The target is a ketosteroid isomerase-related protein from Pseudomonadota.

Target sequence: MTDKLKPRQAMQKLADDISAGRWQDLHMIYSEDTEVRHPQARDQSALLNGRDGLKAHFERFFSTGVSLKATPIHFHDTTDPEVVIGQFTYHGRNGFGMDRFDLEACFIWRVRDGLVIDTTDFLSQPLAPRN

Starting binder sequence: NSPNDVRTPEKKEELKELLRKLAKELAGYMSKEEFDEAMRIVNDPDASEAELMEVSKIIGKAVVKSGKDYGKDMRKVLGFFIFQ

Folding the sequences together gives this model.
Amino acid sequence: MTDKLKPRQAMQKLADDISAGRWQDLHMIYSEDTEVRHPQARDQSALLNGRDGLKAHFERFFSTGVSLKATPIHFHDTTDPEVVIGQFTYHGRNGFGMDRFDLEACFIWRVRDGLVIDTTDFLSQPLAPRN
Amino acid sequence: NSPNDVRTPEKKEELKELLRKLAKELAGYMSKEEFDEAMRIVNDPDASEAELMEVSKIIGKAVVKSGKDYGKDMRKVLGFFIFQ
Repeated sequence: MTDKLKPRQAMQKLADDISAGRWQDLHMIYSEDTEVRHPQARDQSALLNGRDGLKAHFERFFSTGVSLKATPIHFHDTTDPEVVIGQFTYHGRNGFGMDRFDLEACFIWRVRDGLVIDTTDFLSQPLAPRN
Repeated sequence: NSPNDVRTPEKKEELKELLRKLAKELAGYMSKEEFDEAMRIVNDPDASEAELMEVSKIIGKAVVKSGKDYGKDMRKVLGFFIFQ
């Protein structure tokens, strides 16, 4: 792992860490004053500011007991070298009910100086898994 | 119709109604104490999200014990608590 993550590497690190259950330090890939947007969210998570906001978000998300495994990310580079788009699926298991589900993800990330400085993250509601 | 807000008052009430329905259907797979606590919380107009999470855990355990397919309902419950 390099000292400064490129945009693809930053998104891959998120997916890898989530898939391995290493969520407690995920906030550290973001800049101190990062801005993370979830345009589909209807609560305080629609806009998360800073590492503390991301830390609280991940703690809340994973307090459900959910586990996620990311599929390989399909990356789309943009005309801005700081910005990448990634599409992938999380295959999930509910921590209380043991049922399986999928989340479809399309994330637009800006990464500068090795840190995620803003995002626009589209994540589906839990879906019936595909076979 | 509050698009994009999973935690609107309407969505919170929707969750309470779902959990209430599930608790009644799954009462035979809970202790009396679990059922009474679940019903107290889902009928409390001031129930916190943490309390609703506790009810969801009670329901999830009951679903497992029942052996029945509640996947669609449990995905709705999960959707309330996860956000992006």

Every structure here is computer-generated, and every effect on binding is predicted from those models rather than measured.

## Round 1: Met74

We begin with arginine in place of the binder's Met74, and the result is a large predicted loss. Methionine rests against the target's Phe96, whereas the arginine variant has no reliable docked position. A charge probably suits that aromatic surface poorly. The starting design remains the running best.

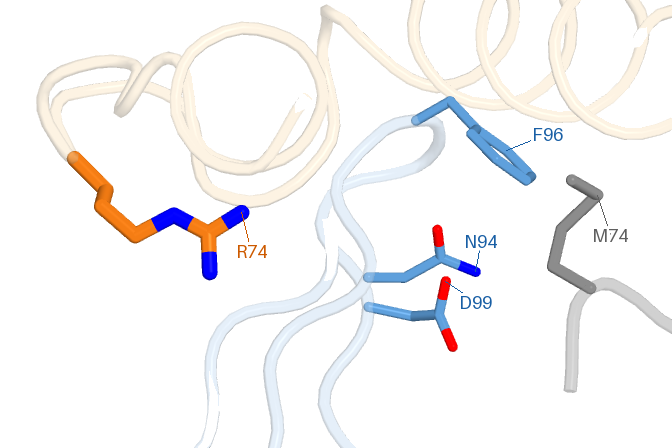
Arginine in place of Met74, overlaid on the earlier pose near target Asn94, Phe96 and Asp99, with the old side chain gray, the new one orange and target residues blue. The close-ups each come from a single predicted structure, whose polar contacts are dashed; the description keeps to bonds found in a majority of the models.

## Round 2: Phe81

With tyrosine in place of Phe81, in the binder's fourth helix, the modelled interface improves. Phenylalanine only grazes the target's Thr64, but tyrosine settles against Thr64 and Phe96. The hydroxyl-bearing ring seems to fit this partly polar patch more closely, and it joins the running best.

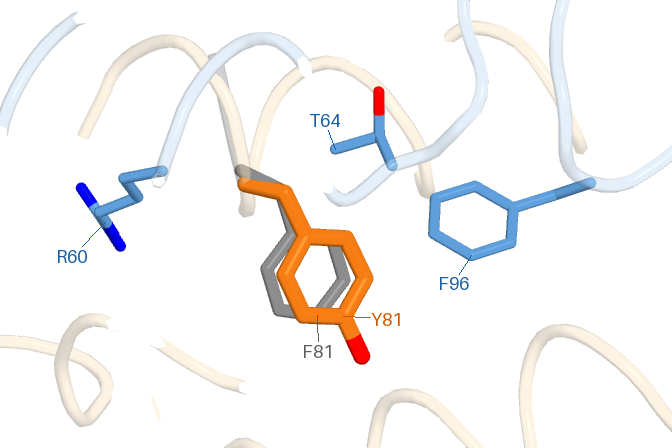
Tyrosine in place of Phe81, with target Arg60, Thr64 and Phe96.

## Round 3: Val6

Isoleucine in place of Val6, in the first helix, gives a predicted loss. Valine brushes the target's Arg60; isoleucine instead brushes Arg42, Asp43 and Gln44. Such faint contacts don't explain the result. Valine stays.

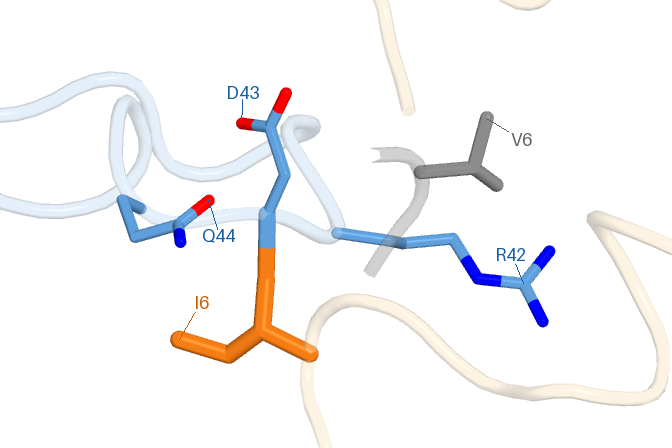
Isoleucine in place of Val6, with the old binder overlaid on the new pose beside target Arg42, Asp43 and Gln44.

## Round 4: Ser56 and Phe80

Next come histidine in place of Ser56 and methionine in place of Phe80, and the modelled interface deteriorates sharply. Histidine, in the third helix, meets the target's Phe96 as serine does, while position 80 loses its light touch on target Arg60. The binder shifts, breaking its Glu49 salt bridge to Arg60 and the contacts from its Met74 to target Asn94 and Phe96. Either mutation could be responsible, and we keep neither.

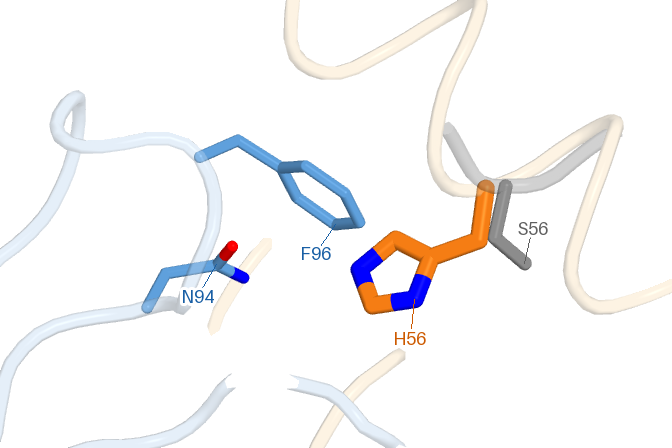
Histidine in place of Ser56, with target Asn94 and Phe96.

## Round 5: Met74 and Arg75

A large predicted loss follows from leucine in place of Met74 with aspartate in place of Arg75. In the running best, Met74 touches the target's Phe96 and hydrogen-bonds through its backbone to Asn94. Arg75 forms a salt bridge with target Asp99 and lies along Phe101, Pro126, Leu127 and Ala128. The variant fails to dock convincingly and is dropped. Aspartate might repel Asp99, but we can't separate that from the leucine's effect.

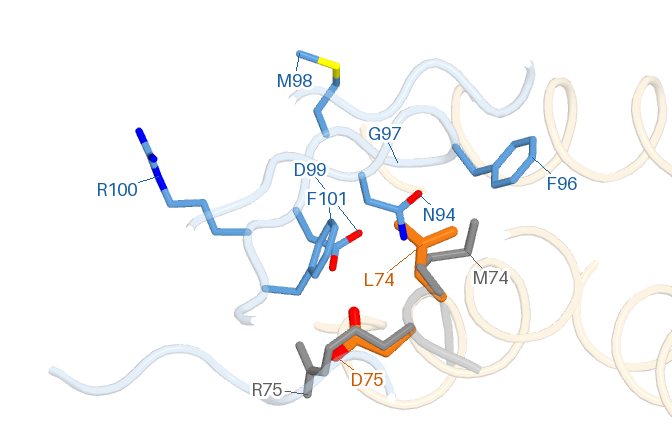
Leucine in place of Met74 and aspartate in place of Arg75, overlaid on the earlier pose near target Asn94, Phe96, Asp99 and Phe101.

## Round 6: Thr8 and Gly71

Asparagine in place of Thr8, together with alanine in place of Gly71, brings a predicted gain. Threonine has no lasting contact, while asparagine just reaches the target's Arg42 and Asp43. Position 71 trades a faint touch on target Asp99 for one on Met98. These contacts explain little, though alanine may steady the fourth helix. Both mutations go forward.

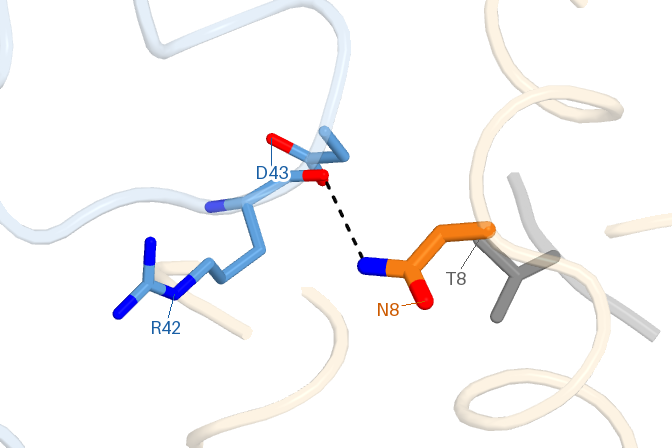
Asparagine in place of Thr8, with target Arg42 and Asp43.

## Round 7: Ala71

The modelled interface deteriorates with arginine in place of Ala71. Alanine skims the target's Met98, and arginine skims Met98 and Asp99 without forming a salt bridge. The long, charged chain apparently finds no firm partner, so we keep alanine.

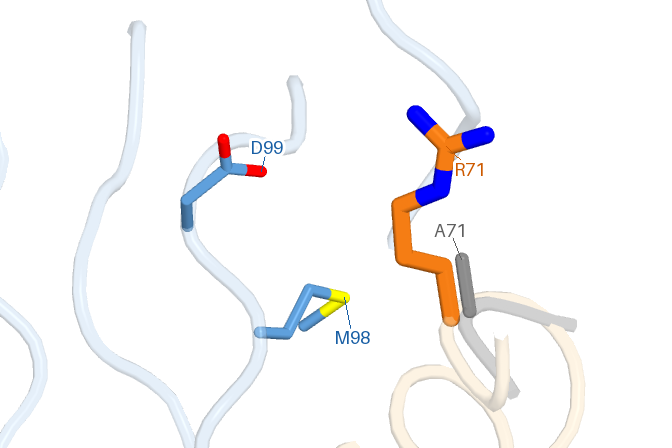
Arginine in place of Ala71, with target Met98 and Asp99.

## Round 8: Ile82 and Phe83

Now take methionine in place of Ile82 and tyrosine in place of Phe83: a large predicted loss. Methionine keeps isoleucine's contact with the target's Phe61 and adds Leu103 and Pro126. Tyrosine, in the binder's tail, stays on target Leu123, hydrogen-bonds to its backbone and reaches His38 and Ala41. However, phenylalanine's packing and backbone hydrogen bond with target Gln125 disappear. That may matter, but the cause is unresolved, and both mutations are discarded.

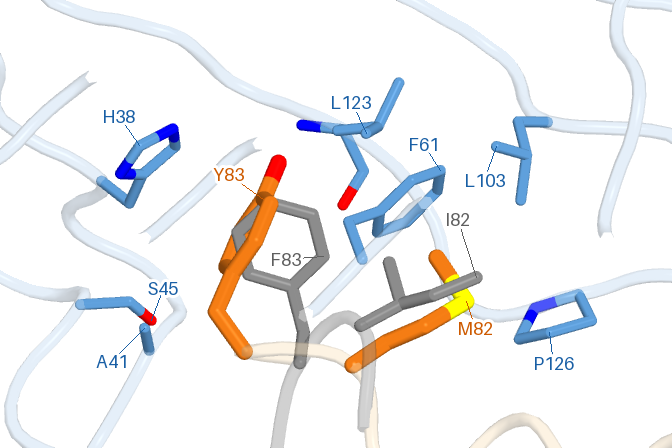
Methionine in place of Ile82 and tyrosine in place of Phe83, with target His38, Ala41, Phe61, Leu103, Leu123 and Pro126.

## Round 9: Ile82

Under tyrosine in place of Ile82, the modelled interface deteriorates badly. The ring still meets the target's Phe61 and also reaches Leu123, while binder Arg7 gains a salt bridge to target Asp43. Added contacts don't account for a loss; perhaps this hydrophobic site prefers a compact, branched shape. Isoleucine remains.

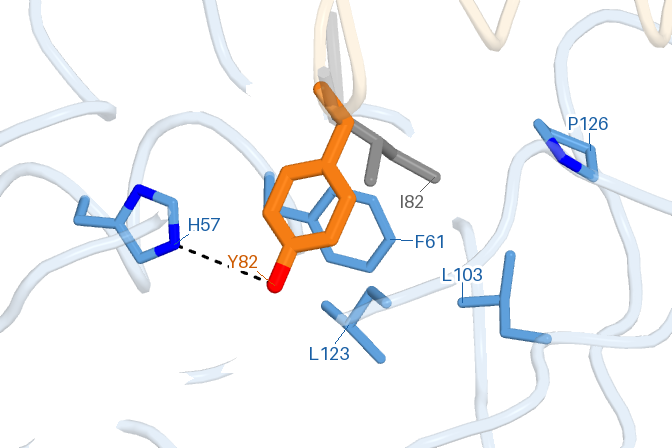
Tyrosine in place of Ile82, with target His57, Phe61, Leu103, Leu123 and Pro126.

## Round 10: Met74

Leucine in place of Met74, this time alone, produces a large predicted loss. Methionine here spans the target's Phe96 and Met98. Leucine keeps Phe96 and makes a backbone hydrogen bond to Asn94, but loses Met98. Taken with round 1, this suggests a need for a side chain that is both nonpolar and unbranched. We keep methionine.

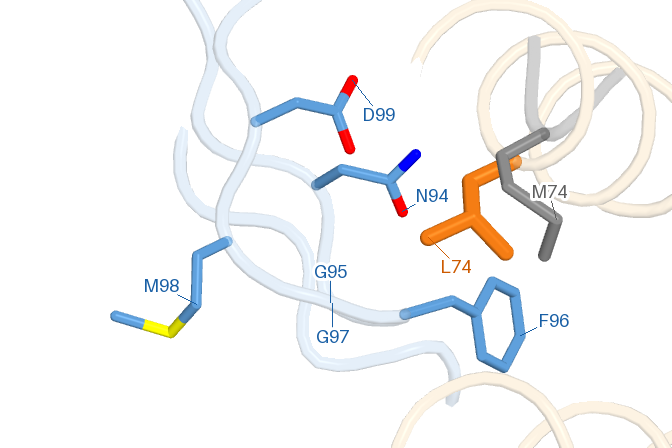
Leucine in place of Met74, with target Asn94, Phe96 and Met98.

## Round 11: Lys11 and Phe83

The modelled interface improves with leucine in place of Lys11 and asparagine in place of Phe83. Lysine lies against the target's Arg42; leucine covers Arg42 and Asp43 without bringing a like charge near the arginine. Asparagine preserves the contacts with target Gln125 and exchanges packing on Leu123 for hydrogen bonds to the backbone of Leu123 and Ser124. Binder Gln84 also gains a hydrogen bond to Arg42. Either mutation could be helping, and both enter the running best.

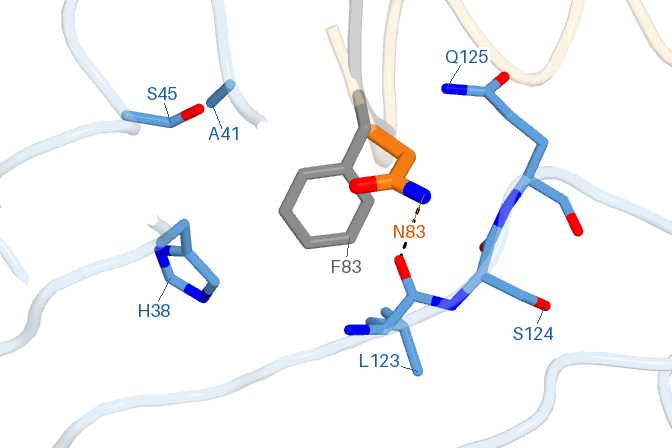
Asparagine in place of Phe83, with target Leu123, Ser124 and Gln125.

## Round 12: Met53 and Met74

Pairing asparagine in place of Met53 with leucine in place of Met74 leads to a large predicted loss. From the third helix, Met53 covers the target's Ser63, Thr64 and Phe96, whereas the shorter asparagine only grazes Ser63 and Thr64. Position 74 moves from Phe96 to target Gly97. Binder Lys57 loses its hydrogen bond to Ser63, and binder Val64 leaves Gly97. Since the leucine was already costly alone, asparagine's share is unclear. Neither is kept.

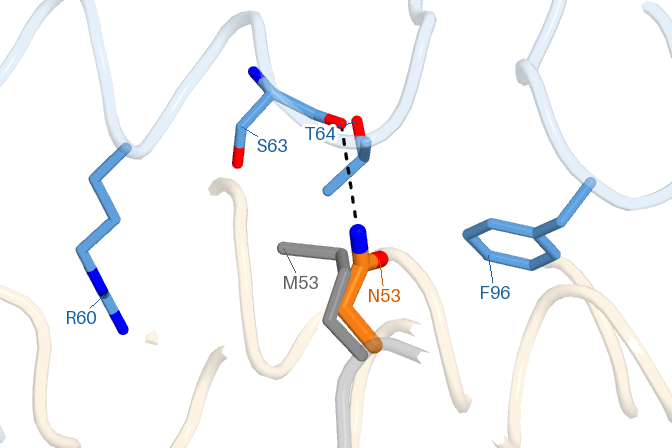
Asparagine in place of Met53, with target Arg60, Ser63, Thr64 and Phe96.

## Round 13: Asn8 and Asn83

With tyrosine in place of Asn8 and glycine in place of Asn83, we see a predicted gain. Position 8 swaps a hydrogen bond to the backbone of target Arg42 for packing against Gln44. Glycine gives up asparagine's hydrogen bonds to target Leu123, Ser124 and Gln125, and only brushes the region around Arg42 and Arg60. Binder Gln84 loses its bond to Arg42 but settles on Ser124, and binder Glu49 loses packing on Arg60. The ring's packing or a more flexible tail may outweigh these losses. Both mutations are carried forward.

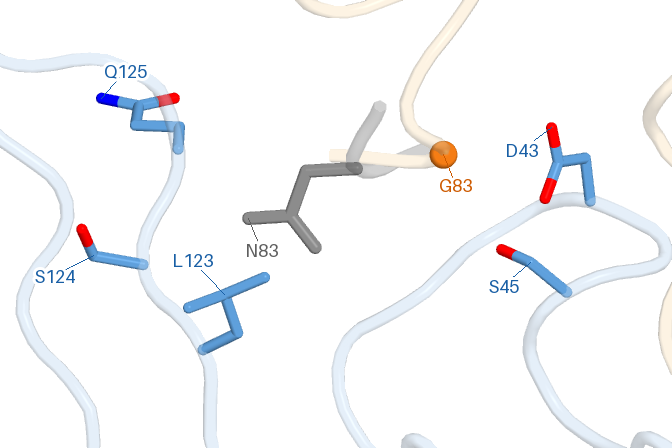
Glycine in place of Asn83, with target Asp43, Ser45, Leu123, Ser124 and Gln125.

## Round 14: Arg7 and Met53

Lysine in place of Arg7 and lysine in place of Met53 make the modelled interface deteriorate steeply. Despite their like charges, Arg7 packs against the target's Arg42 and hydrogen-bonds to its backbone; lysine hardly reaches it. At position 53, lysine keeps target Phe96 and hydrogen-bonds to Ser63, but loses Thr64. Hydrogen bonds from binder Lys57 to Ser63 and from binder Phe80 to target Arg60 also vanish. Either site could be the cause, and the running best stands.

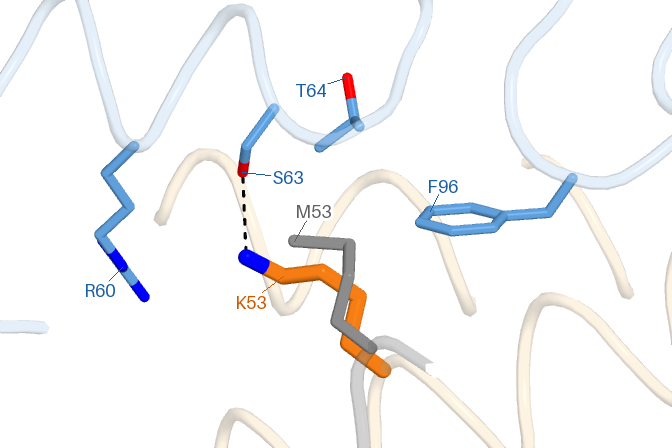
Lysine in place of Met53, with target Arg60, Ser63, Thr64 and Phe96.

## Round 15: Leu11 and Lys57

For valine in place of Leu11 plus leucine in place of Lys57, the predicted loss is large. The shorter valine holds the target's Arg42 but not Asp43. Leucine retains target Phe96, yet its side chain cannot supply lysine's hydrogen bond to the Ser63 backbone. The binder moves: its Met74, Arg75 and Leu78 meet target Met98, its Val64 leaves Met98, its Met53 leaves Ser63, and its Glu49 salt bridge to target Arg60 breaks. We can't apportion the effect, and both mutations are dropped.

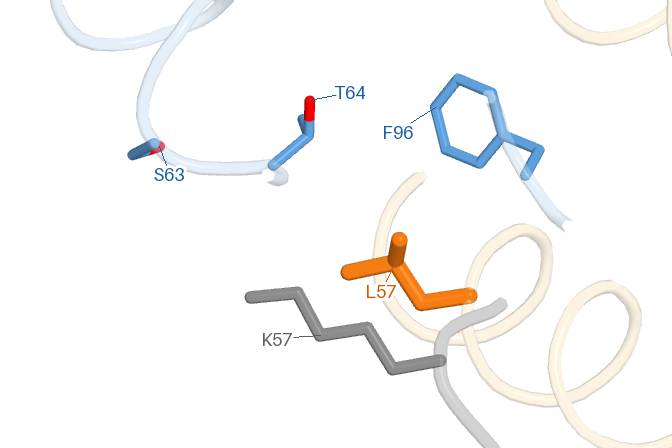
Leucine in place of Lys57, with target Ser63, Thr64 and Phe96.

## Round 16: Met53 and Arg75

Aspartate in place of Met53, combined with alanine in place of Arg75, gives a large predicted loss. The original methionine covers the target's Ser63, Thr64 and Phe96, and the arginine stretches across Phe101, Pro126, Leu127 and Ala128. The variant has no dependable binding position, plausibly because two long packing side chains are removed at once. Neither mutation is retained.

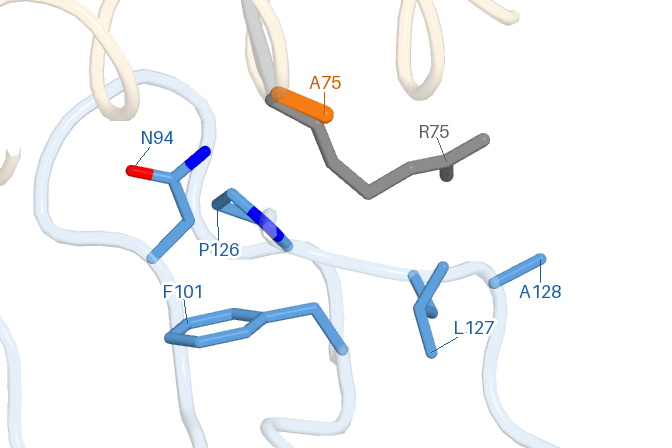
Alanine in place of Arg75, overlaid on the earlier pose near target Phe101, Pro126, Leu127 and Ala128.

## The overall best

The best design comes from round 13, with a confidently modelled interface and a large predicted gain over the start. It differs from the start at Tyr8, Leu11, Ala71, Tyr81 and Gly83.

Final binder sequence: NSPNDVRYPELKEELKELLRKLAKELAGYMSKEEFDEAMRIVNDPDASEAELMEVSKIIGKAVVKSGKDYAKDMRKVLGFYIGQ

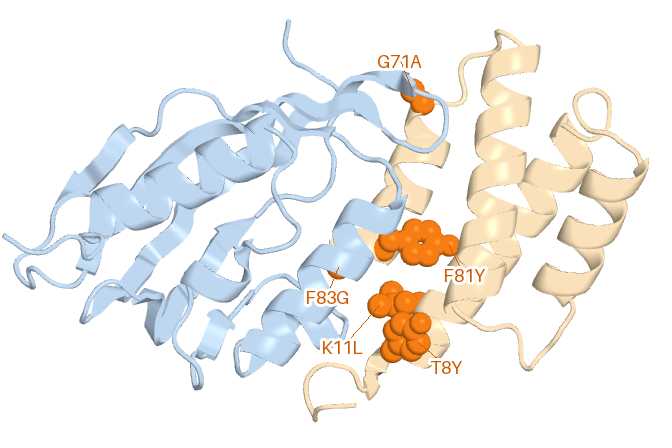
The final complex, with the target pale blue, the binder pale orange and side chains that differ from the start as orange spheres.

So what does this target want? The predictions favor close packing around its Phe96, supplied by the binder's Met53, Ser56, Lys57, Met74, Val77, Leu78 and Tyr81. The firmest evidence, from single mutations, is for flexible methionine at 74, tyrosine at 81 and compact isoleucine at 82, against target Phe61.

Paired mutations suggest, less certainly, keeping long side chains at binder positions 53 and 75, Lys57 for the target's Ser63 backbone, and Arg7 for its Arg42 backbone. Binder Glu49 adds a salt bridge to target Arg60. At the edges, the models favor the binder's Tyr8 and Leu11 along target Arg42 to Gln44, and small residues at 71 and 83.

They argue against arginine at binder positions 71 and 74, leucine at 74, tyrosine at 82 and isoleucine at 6, and against assuming that extra contacts alone bring a predicted gain.